# Substitutions in a helical minibinder against an HTH cro/C1-type protein

A surface that mixes tryptophan, leucine and proline with arginines poses two chemical problems at once: a binder has to shield the nonpolar groups from water while leaving the charges solvated or paired. The target here, an HTH cro/C1-type domain-containing protein from Hyphomicrobiales, presented such a surface to an 87-residue minibinder.

Target sequence: MEFGSRLKEWRGHRRMSQLDLAMAAGISARHLSFLETGRSTPSEGMILRLASVLDVPAREQGTLFTAAGYRPRVAARPATGLDAMPQAVAHAIRLMLDRHDPYPGLVFDHQYTVLLTNPAFQALVDATGVPFKPGENFLDGFLGAESVRSLVVNWEAAAADLVQRVRMEAWLQGPRSPLQRRLNRLVADPAVAVAIENFPATDRLPVLPIELRLGDAALSFITTLSTFGSTQDALVEGVLIESFFPADDATRRFFGQGGRDVQ

Starting binder: SLEEAAREFRKLLRRILKEEPGDPSVEKLEELYDASKKIFDALPGEDPEIVRDYKLWLIDLARLIIQKTDNPEIIKKFKDFIKEVKS

This is the structural model for those sequences.
């Protein structure tokens, strides 16, 4: 089977057993074996989830879809997680993100790859140089980039909180999942290790604000993480929408009065 | 083998999450300890990167169990296991 053989080749390139890939993708090892041997045909959502777990480059994902009998992706436009969603769902996500303006918001997948940002978030990226453009990894940026550590006043507390959230997700994906391996690499950084030590997981607060210093401005946000509760398609359940809400009046005024043009 | 031990662990974990969500019995936590130990015992001879990934994962899982149970015998078992994995 053409799809099954290509899937097995990618799994081999990533040095993952069938069990490793099945755990990371949230399916049984038997189901994965059926996909690799051609006994089962994958949905488009399954192809994208497997491609995400295997870190298949966007330019090569089209061959997986074609091999499974789906229409080829347009070669001049890179595929994103949103492109594989039903059009109505992708539209709803874009609408939610756009209606969050003037406050920052972004969308990422279960590997924390940034898929989309709204204008307020894009303006923050442009003004600060933080590495959160679509296609970049949010964990690599937040935990590893000096520009983020310099921007976020309470970086250690925020980093420890992020690590705790991601650790639970990575644990369920398994020890050989890309998310677990990325987290292991990132927490090996001494600065992250110190942050975890200083803010242990047992000290939970109901809400941890994210505090930024932007020139002379001191900004504070409460974030929310939204997902579709759905039901039909593993791809729809595979995206996360993070919305930043001002935690004080100064932040609300800053963004509400055109603060995206930071000076 | 590591593959067999990991498969048995995943079956057990899925059963626990389905049947005893939230607060697994002492008996299930002891089964989980035994399954974790089998994984650890299967690590010698494996590729160093695989060994490291499994060790870190086992430590994180043991820490979660220690946080969720009040049983002092289970807590001691998993604390000793963490020391053994790190050694």
């Amino acid at each position: 089977m053409e799809f099954g053989s290509r899937l097995k080749e990618w799994r081999g390139h990533r040095r993952m057993s069938q069990l490793d890939l099945a755990m990371a993708a949230g399916i049984s090892a038997r189901h994965l074996s059926f996909l690799e041997t051609g006994r089962s045909t994958p949905s488009e959502g399954m192809i994208l989830r497997l491609a995400s777990v295997l870190d298949v480059p966007a330019r090569e994902q089209g061959t997986l879809f074609t091999a499974a009998g789906y229409r080829p992706r347009v070669a001049a436009r890179p595929a994103t997680g949103l492109d594989a969603m039903p059009q109505a769902v992708a539209h709803a996500i874009r609408l939610m993100l756009d209606r969050h303006d003037p406050y920052p918001g972004l969308v990422f997948d279960h590997q924390y790859t940034v898929l989309l940002t709204n204008p307020a978030f894009q303006a923050l990226v442009d003004a600060t140089g933080v590495p959160f453009k679509p296609g970049e990894n949010f964990l690599d940026g937040f935990l590893g980039a000096e520009s983020v550590r310099s921007l976020v006043v309470n970086w250690e507390a925020a980093a420890a909180d992020l690590v705790q959230r991601v650790r639970m997700e990575a644990w369920l994906q398994g020890p050989r999942s890309p998310l677990q391996r990325r987290l292991n690499r990132l927490v090996a950084d001494p600065a992250v290790a110190v942050a975890i030590e200083n803010f242990p997981a047992t000290d939970r607060l109901p809400v941890l604000p994210i505090e930024l210093r932007l020139g002379d401005a001191a900004l504070s946000f409460i974030t929310t993480l939204s997902t579709f509760g759905s039901t039909q398609d593993a791809l729809v359940e595979g995206v996360l929408i993070e919305s930043f809400f001002p935690a004080d009046d100064a932040t609300r005024r800053f963004f509400g009065q055109g603060g995206r043009d930071v000076q | 083998s590591l593959e067999e031990a990991a498969r048995e662990f995943r079956k057990l974990l899925r059963r626990i999450l389905k049947e005893e969500p939230g607060d697994p019995s002492v008996e299930k936590l002891e089964e989980l300890y035994d399954a974790s130990k089998k994984i650890f015992d299967a690590l010698p001879g494996e590729d160093p990167e695989i060994v490291r990934d499994y060790k870190l994962w086992l430590i994180d899982l043991a820490r979660l169990i220690i946080q969720k149970t009040d049983n002092p015998e289970i807590i001691k078992k998993f604390k000793d296991f963490i020391k053994e994995v790190k050694s």

All structures and outcomes below were predicted by computation, and none was measured experimentally. Each mutant was compared with its parent, the best design up to that point.

## D23P

With D23P in the binder, predicted binding went up. Neither aspartate nor proline held a lasting target contact from this loop position, although binder Tyr54 gained a hydrogen bond to target Asp20. Proline restricts the backbone and may have steadied the loop, but the local contacts did not explain the gain. D23P was carried forward.

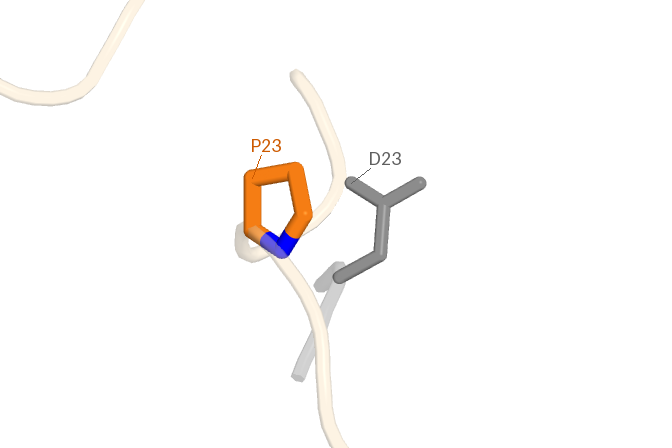
D23P, with the old side chain gray and the new one orange; target residues, blue in close-ups, are too distant to appear here. Here and below, any dashes link polar atoms that lie close in one sampled model; the text follows the consensus of the predictions, so the two can differ.

## L13K

Predicted affinity after L13K was sharply reduced. Leu13, in the binder's first helix, had rested against target Trp171 and Leu172, whereas the lysine mutant could not be placed reliably. Burying a charge against these nonpolar side chains was probably costly. The parent was kept.

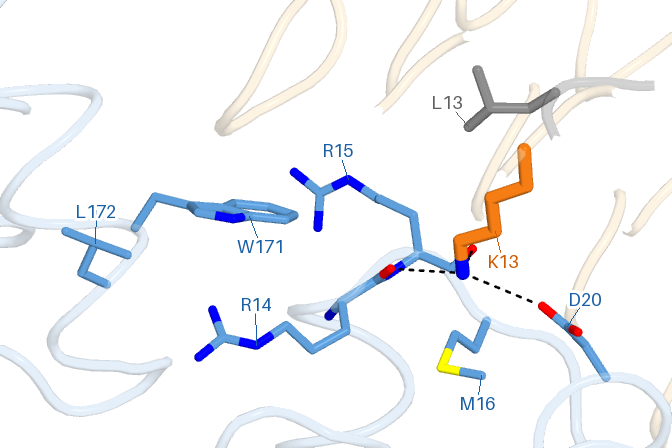
L13K with target residues including Trp171, Leu172, Arg15 and Asp20.

## I50L+D60K

For I50L+D60K, modelled binding worsened greatly. In the binder's third helix, Ile50 had only grazed target Arg176, while Asp60 had formed a salt bridge with target Arg167. No dependable complex emerged for the mutant. Lysine facing arginine suggested charge repulsion, though the effects of the two substitutions could not be separated. Neither was retained.

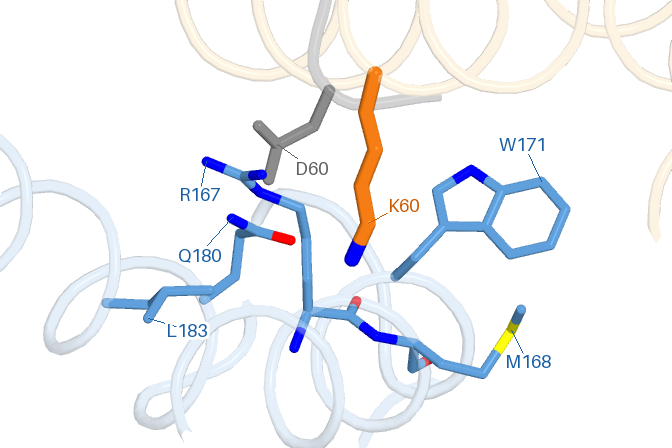
D60K laid onto the parent's pose, with target residues including Arg167, Met168 and Trp171.

## F9S

Against the parent, F9S was predicted to bind far more weakly. Phe9 in the binder's first helix had leaned on target Trp171, and with serine the binding arrangement became uncertain. A small polar side chain probably removed hydrophobic packing needed at the interface or within the binder. The substitution was dropped.

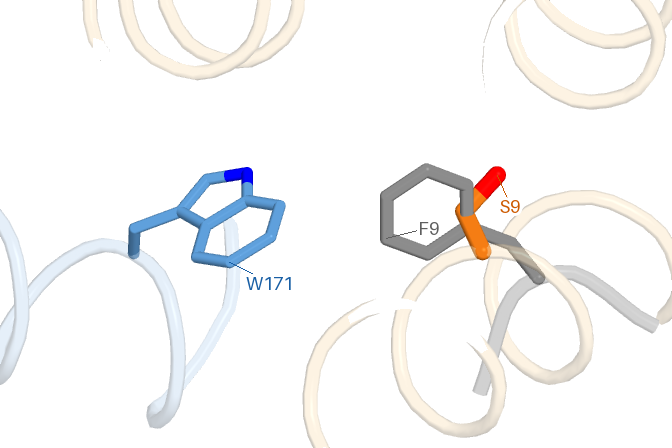
F9S laid onto the parent's pose, beside target Trp171.

## L17W

When L17W was made, computed binding fell steeply. Binder Leu17, also in the first helix, had brushed target Leu172; the tryptophan mutant had no trustworthy placement. A light contact need not mean spare room, and the bulky indole may have crowded its neighbours. Leucine stayed.

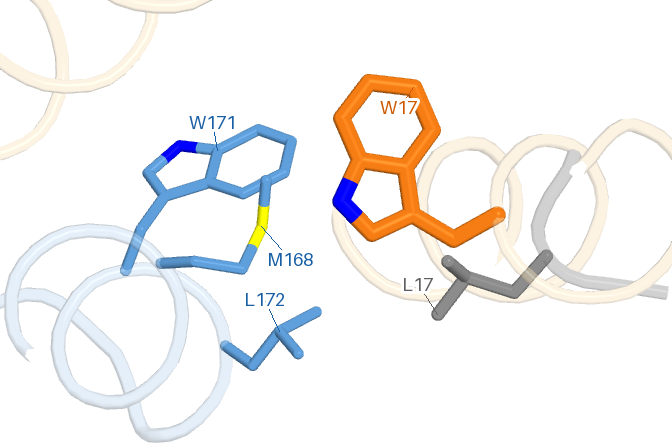
L17W laid onto the parent's pose, with target Met168, Trp171 and Leu172.

## L13A

Expected affinity after L13A was greatly improved. Binder Leu13 had touched target Trp171 and Leu172, while alanine kept only the tryptophan contact. The binder shifted, and its Arg10 left target Met23 and Ile27 to lie against Trp171 and Leu172, hydrogen bonding to the Leu172 backbone. The bond from binder Tyr54 to target Asp20 disappeared.

A smaller side chain may have let the first helix settle more closely around the tryptophan. Together with L13K, this suggested a preference for a small nonpolar residue here. The mutant, carrying D23P+L13A, became the parent.

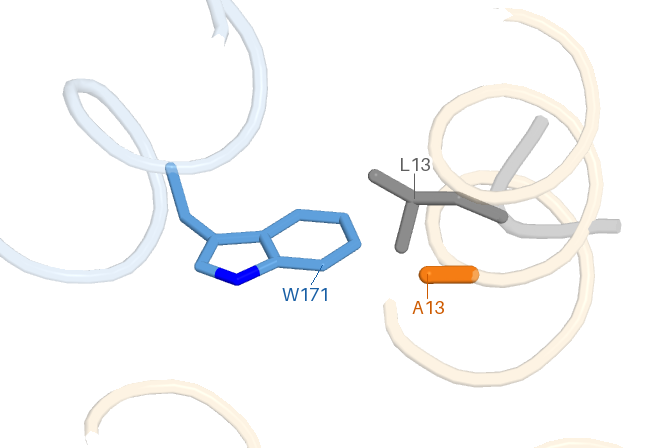
L13A beside target Trp171, with the old binder laid onto the new pose.

## W57Y

In the case of W57Y, predicted binding worsened markedly. Trp57 in the binder's third helix had contacted target Trp171, Gly174, Pro175 and Gln180. Tyrosine preserved that packing and a hydrogen bond to the Trp171 backbone, but the bond from its own backbone to Trp171 was lost.

The binder also moved: its Arg10 traded target Trp171 and Leu172 for Met23, and its Asp47 and Glu49 paired with target Arg15. The larger ring may therefore have mattered for holding the overall orientation. Tryptophan was retained.

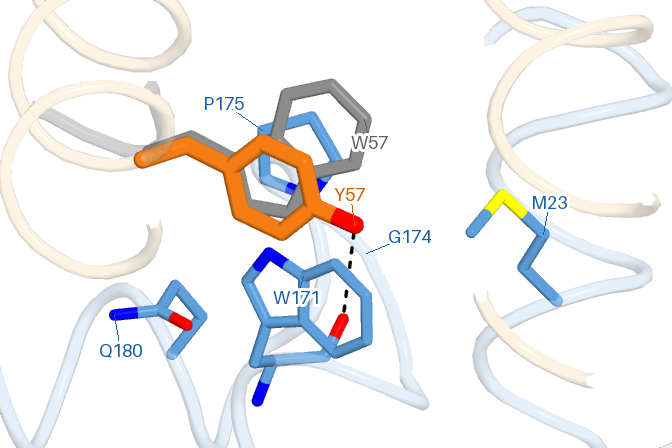
W57Y with target Met23, Trp171, Gly174, Pro175 and Gln180, the old binder laid onto the new pose.

## K18E

Relative to the parent, K18E was far weaker in modelled binding. Lys18 in the binder's first helix had made only glancing contact with target Met168 and Leu172, yet the mutant yielded no reliable complex. Those contacts did not explain so large an effect of charge reversal. The parent stood.

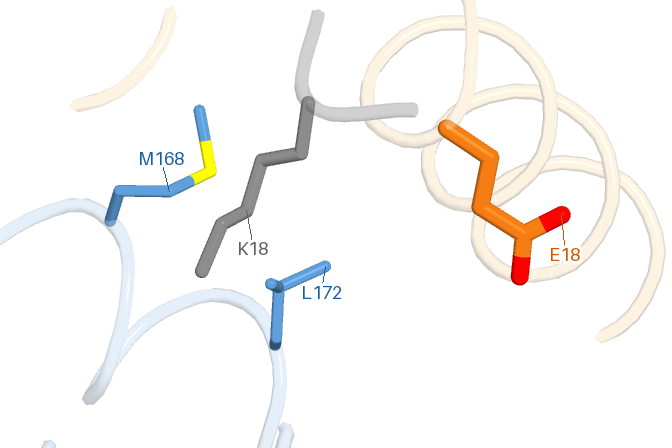
K18E laid onto the parent's pose, with target Met168 and Leu172.

## R10L

With R10L, predicted binding went down sharply. From the first helix, binder Arg10 had stretched along target Trp171, Leu172, Gln173 and Gly174 and hydrogen bonded to the Leu172 backbone. The mutant's position on the target was unresolved, perhaps because leucine lacks both arginine's reach and its side-chain donors. R10L was set aside.

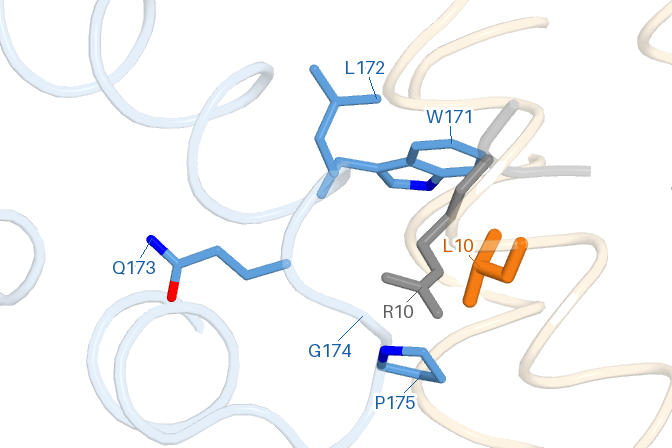
R10L laid onto the parent's pose, with target Trp171 through Pro175.

## R10I

Computed affinity after R10I was greatly reduced. Again, no credible arrangement replaced the contacts of binder Arg10. Isoleucine shares leucine's limitations, and its branching near the backbone suits a helix less well. Hydrophobicity alone appeared insufficient here, and arginine stayed.

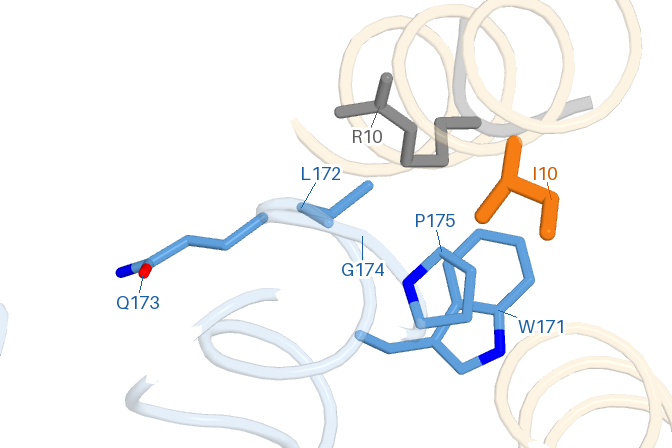
R10I laid onto the parent's pose, with target Trp171 through Pro175.

## A6E+F9L

For A6E+F9L, modelled binding improved. Binder Ala6 had lacked a stable partner, whereas Glu6 formed a salt bridge with target Arg176. One turn along the first helix, Leu9 met target Pro175, where Phe9 had met Trp171. As the binder repositioned, its Leu2 reached target Arg176 and its Leu17 settled against target Trp171 and Leu172. In exchange, binder Arg10 lost its Trp171 contact and its hydrogen bond to Leu172, and binder Asp53 lost its salt bridge to Arg176.

Unlike serine, leucine kept position 9 hydrophobic, which may explain why it was accommodated. Neither substitution could be credited alone, and both passed into the new parent.

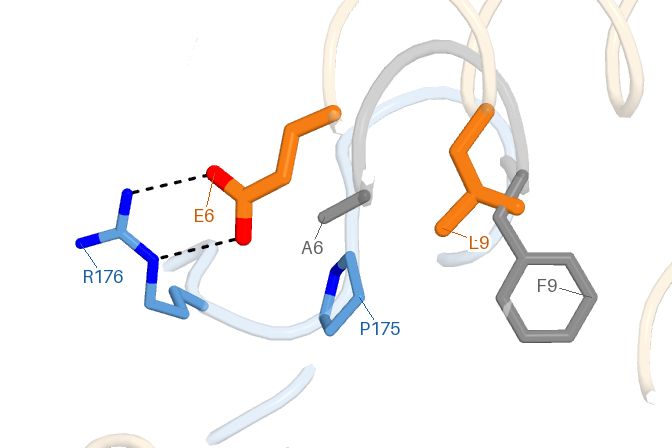
A6E+F9L with target Pro175 and Arg176, the old binder laid onto the new pose.

## D53R

Compared with the parent, D53R was predicted to bind much more weakly. Asp53 in the binder's third helix had touched target Arg176 and Arg181, forming a salt bridge with the latter. The mutant could not be positioned with confidence, plausibly because an attraction had become a repulsion among arginines. Aspartate was kept.

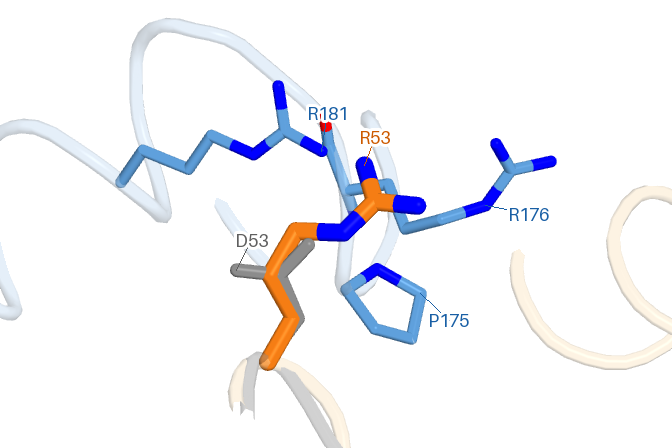
D53R laid onto the parent's pose, with target Pro175, Arg176 and Arg181.

## R10M+Q67I

When R10M+Q67I was introduced, expected binding went down. Binder Met10 kept arginine's contacts with target Leu172 through Gly174 and added Trp171. In the third helix, binder Gln67 had touched target Pro200 and hydrogen bonded to the Ala201 backbone; isoleucine simply rested against Ala201.

The binder shifted, and target Arg176 lost binder Leu2 and switched its salt bridge from binder Glu6 to Asp53. Flexible methionine may mimic arginine's reach better than the branched residues did, but the parent differed and neither substitution was isolated. Both were dropped.

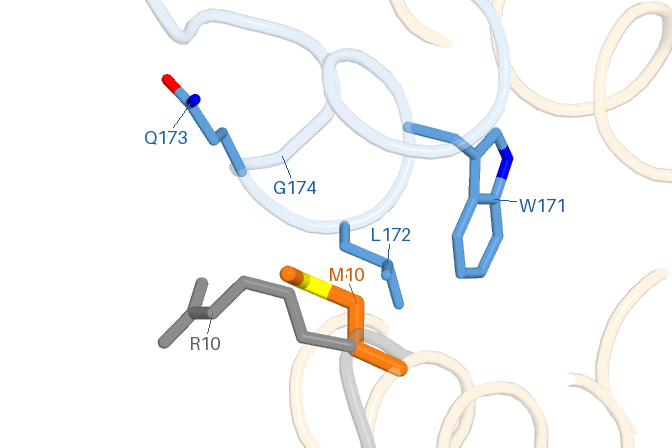
R10M with target Trp171, Leu172, Gln173 and Gly174.

## K18L+D60T

Predicted affinity after K18L+D60T was much reduced. Binder Lys18 had skimmed target Gln232, and binder Asp60 had paired with target Arg167. Neither replacement held a persistent contact. In the shifted complex, binder Ala13 and Pro24 left target Trp171, and binder Leu2 left target Arg176. Loss of the salt bridge was a plausible cause, consistent with I50L+D60K, but K18E had shown that position 18 was also sensitive. The parent was unchanged.

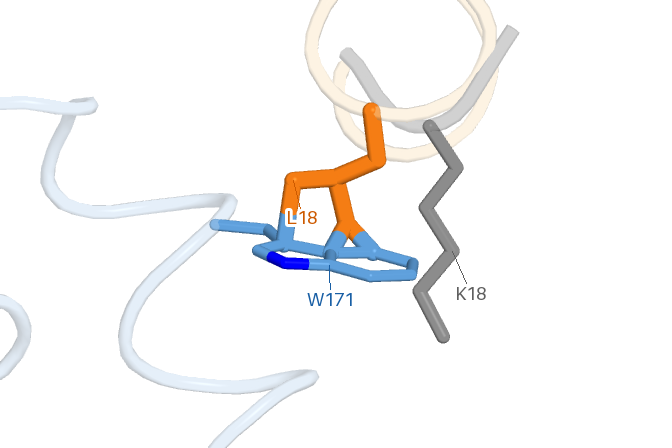
K18L with target Trp171, the old binder laid onto the new pose.

## Q67V

For Q67V, computed binding held about level. Valine in the binder's third helix kept the contact with target Pro200 but gave up glutamine's hydrogen bond to the Ala201 backbone, and binder Leu2 lost touch with target Arg176. That hydrogen bond appeared to contribute little. With no clear gain, glutamine was retained.

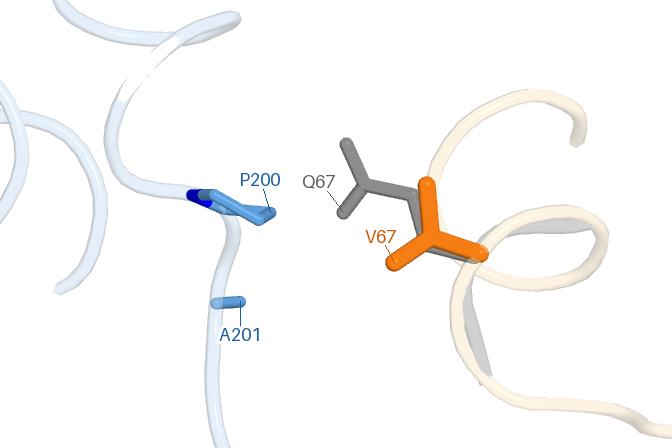
Q67V with target Pro200 and Ala201, the old binder laid onto the new pose.

## The resulting design and the target's preferences

The best design carried A6E+F9L+L13A+D23P. It was predicted to bind far better than the starting binder, and its interface was modelled with confidence.

Final binder: SLEEAERELRKLARRILKEEPGPPSVEKLEELYDASKKIFDALPGEDPEIVRDYKLWLIDLARLIIQKTDNPEIIKKFKDFIKEVKS

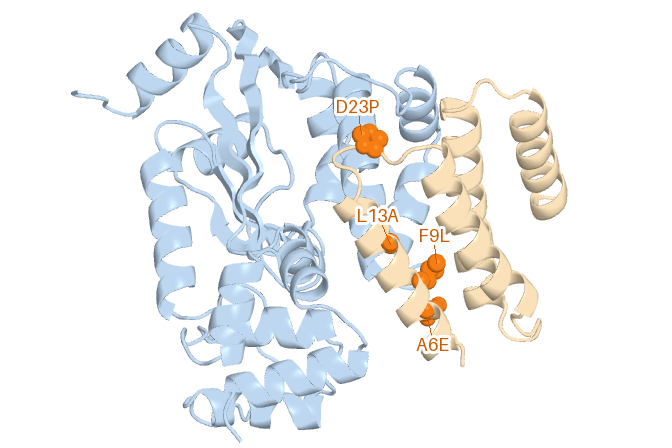
The final complex, with the target pale blue, the binder pale orange and side chains that differ from the start as orange spheres.

The predictions favored a nonpolar enclosure for target Trp171, built from binder Ala13, Leu17, Pro24, Leu29, Leu32, Trp57, Leu61 and Leu64. Size appeared to matter: alanine was preferred at binder position 13, leucine over tryptophan at 17, and tryptophan over tyrosine at 57. A hydrophobic residue suited position 9, and proline suited loop position 23.

Around that core, the favored design met target arginines with acids: binder Glu6 paired with Arg176, Glu49 and Asp53 with Arg181, and Asp60 with Arg167. The predictions also favored keeping binder Arg10 and Lys18, while position 67 accepted glutamine or valine. They disfavored lysine at 13, serine at 9, branched aliphatic residues at 10, and mutants that set positive charge against the target's arginines.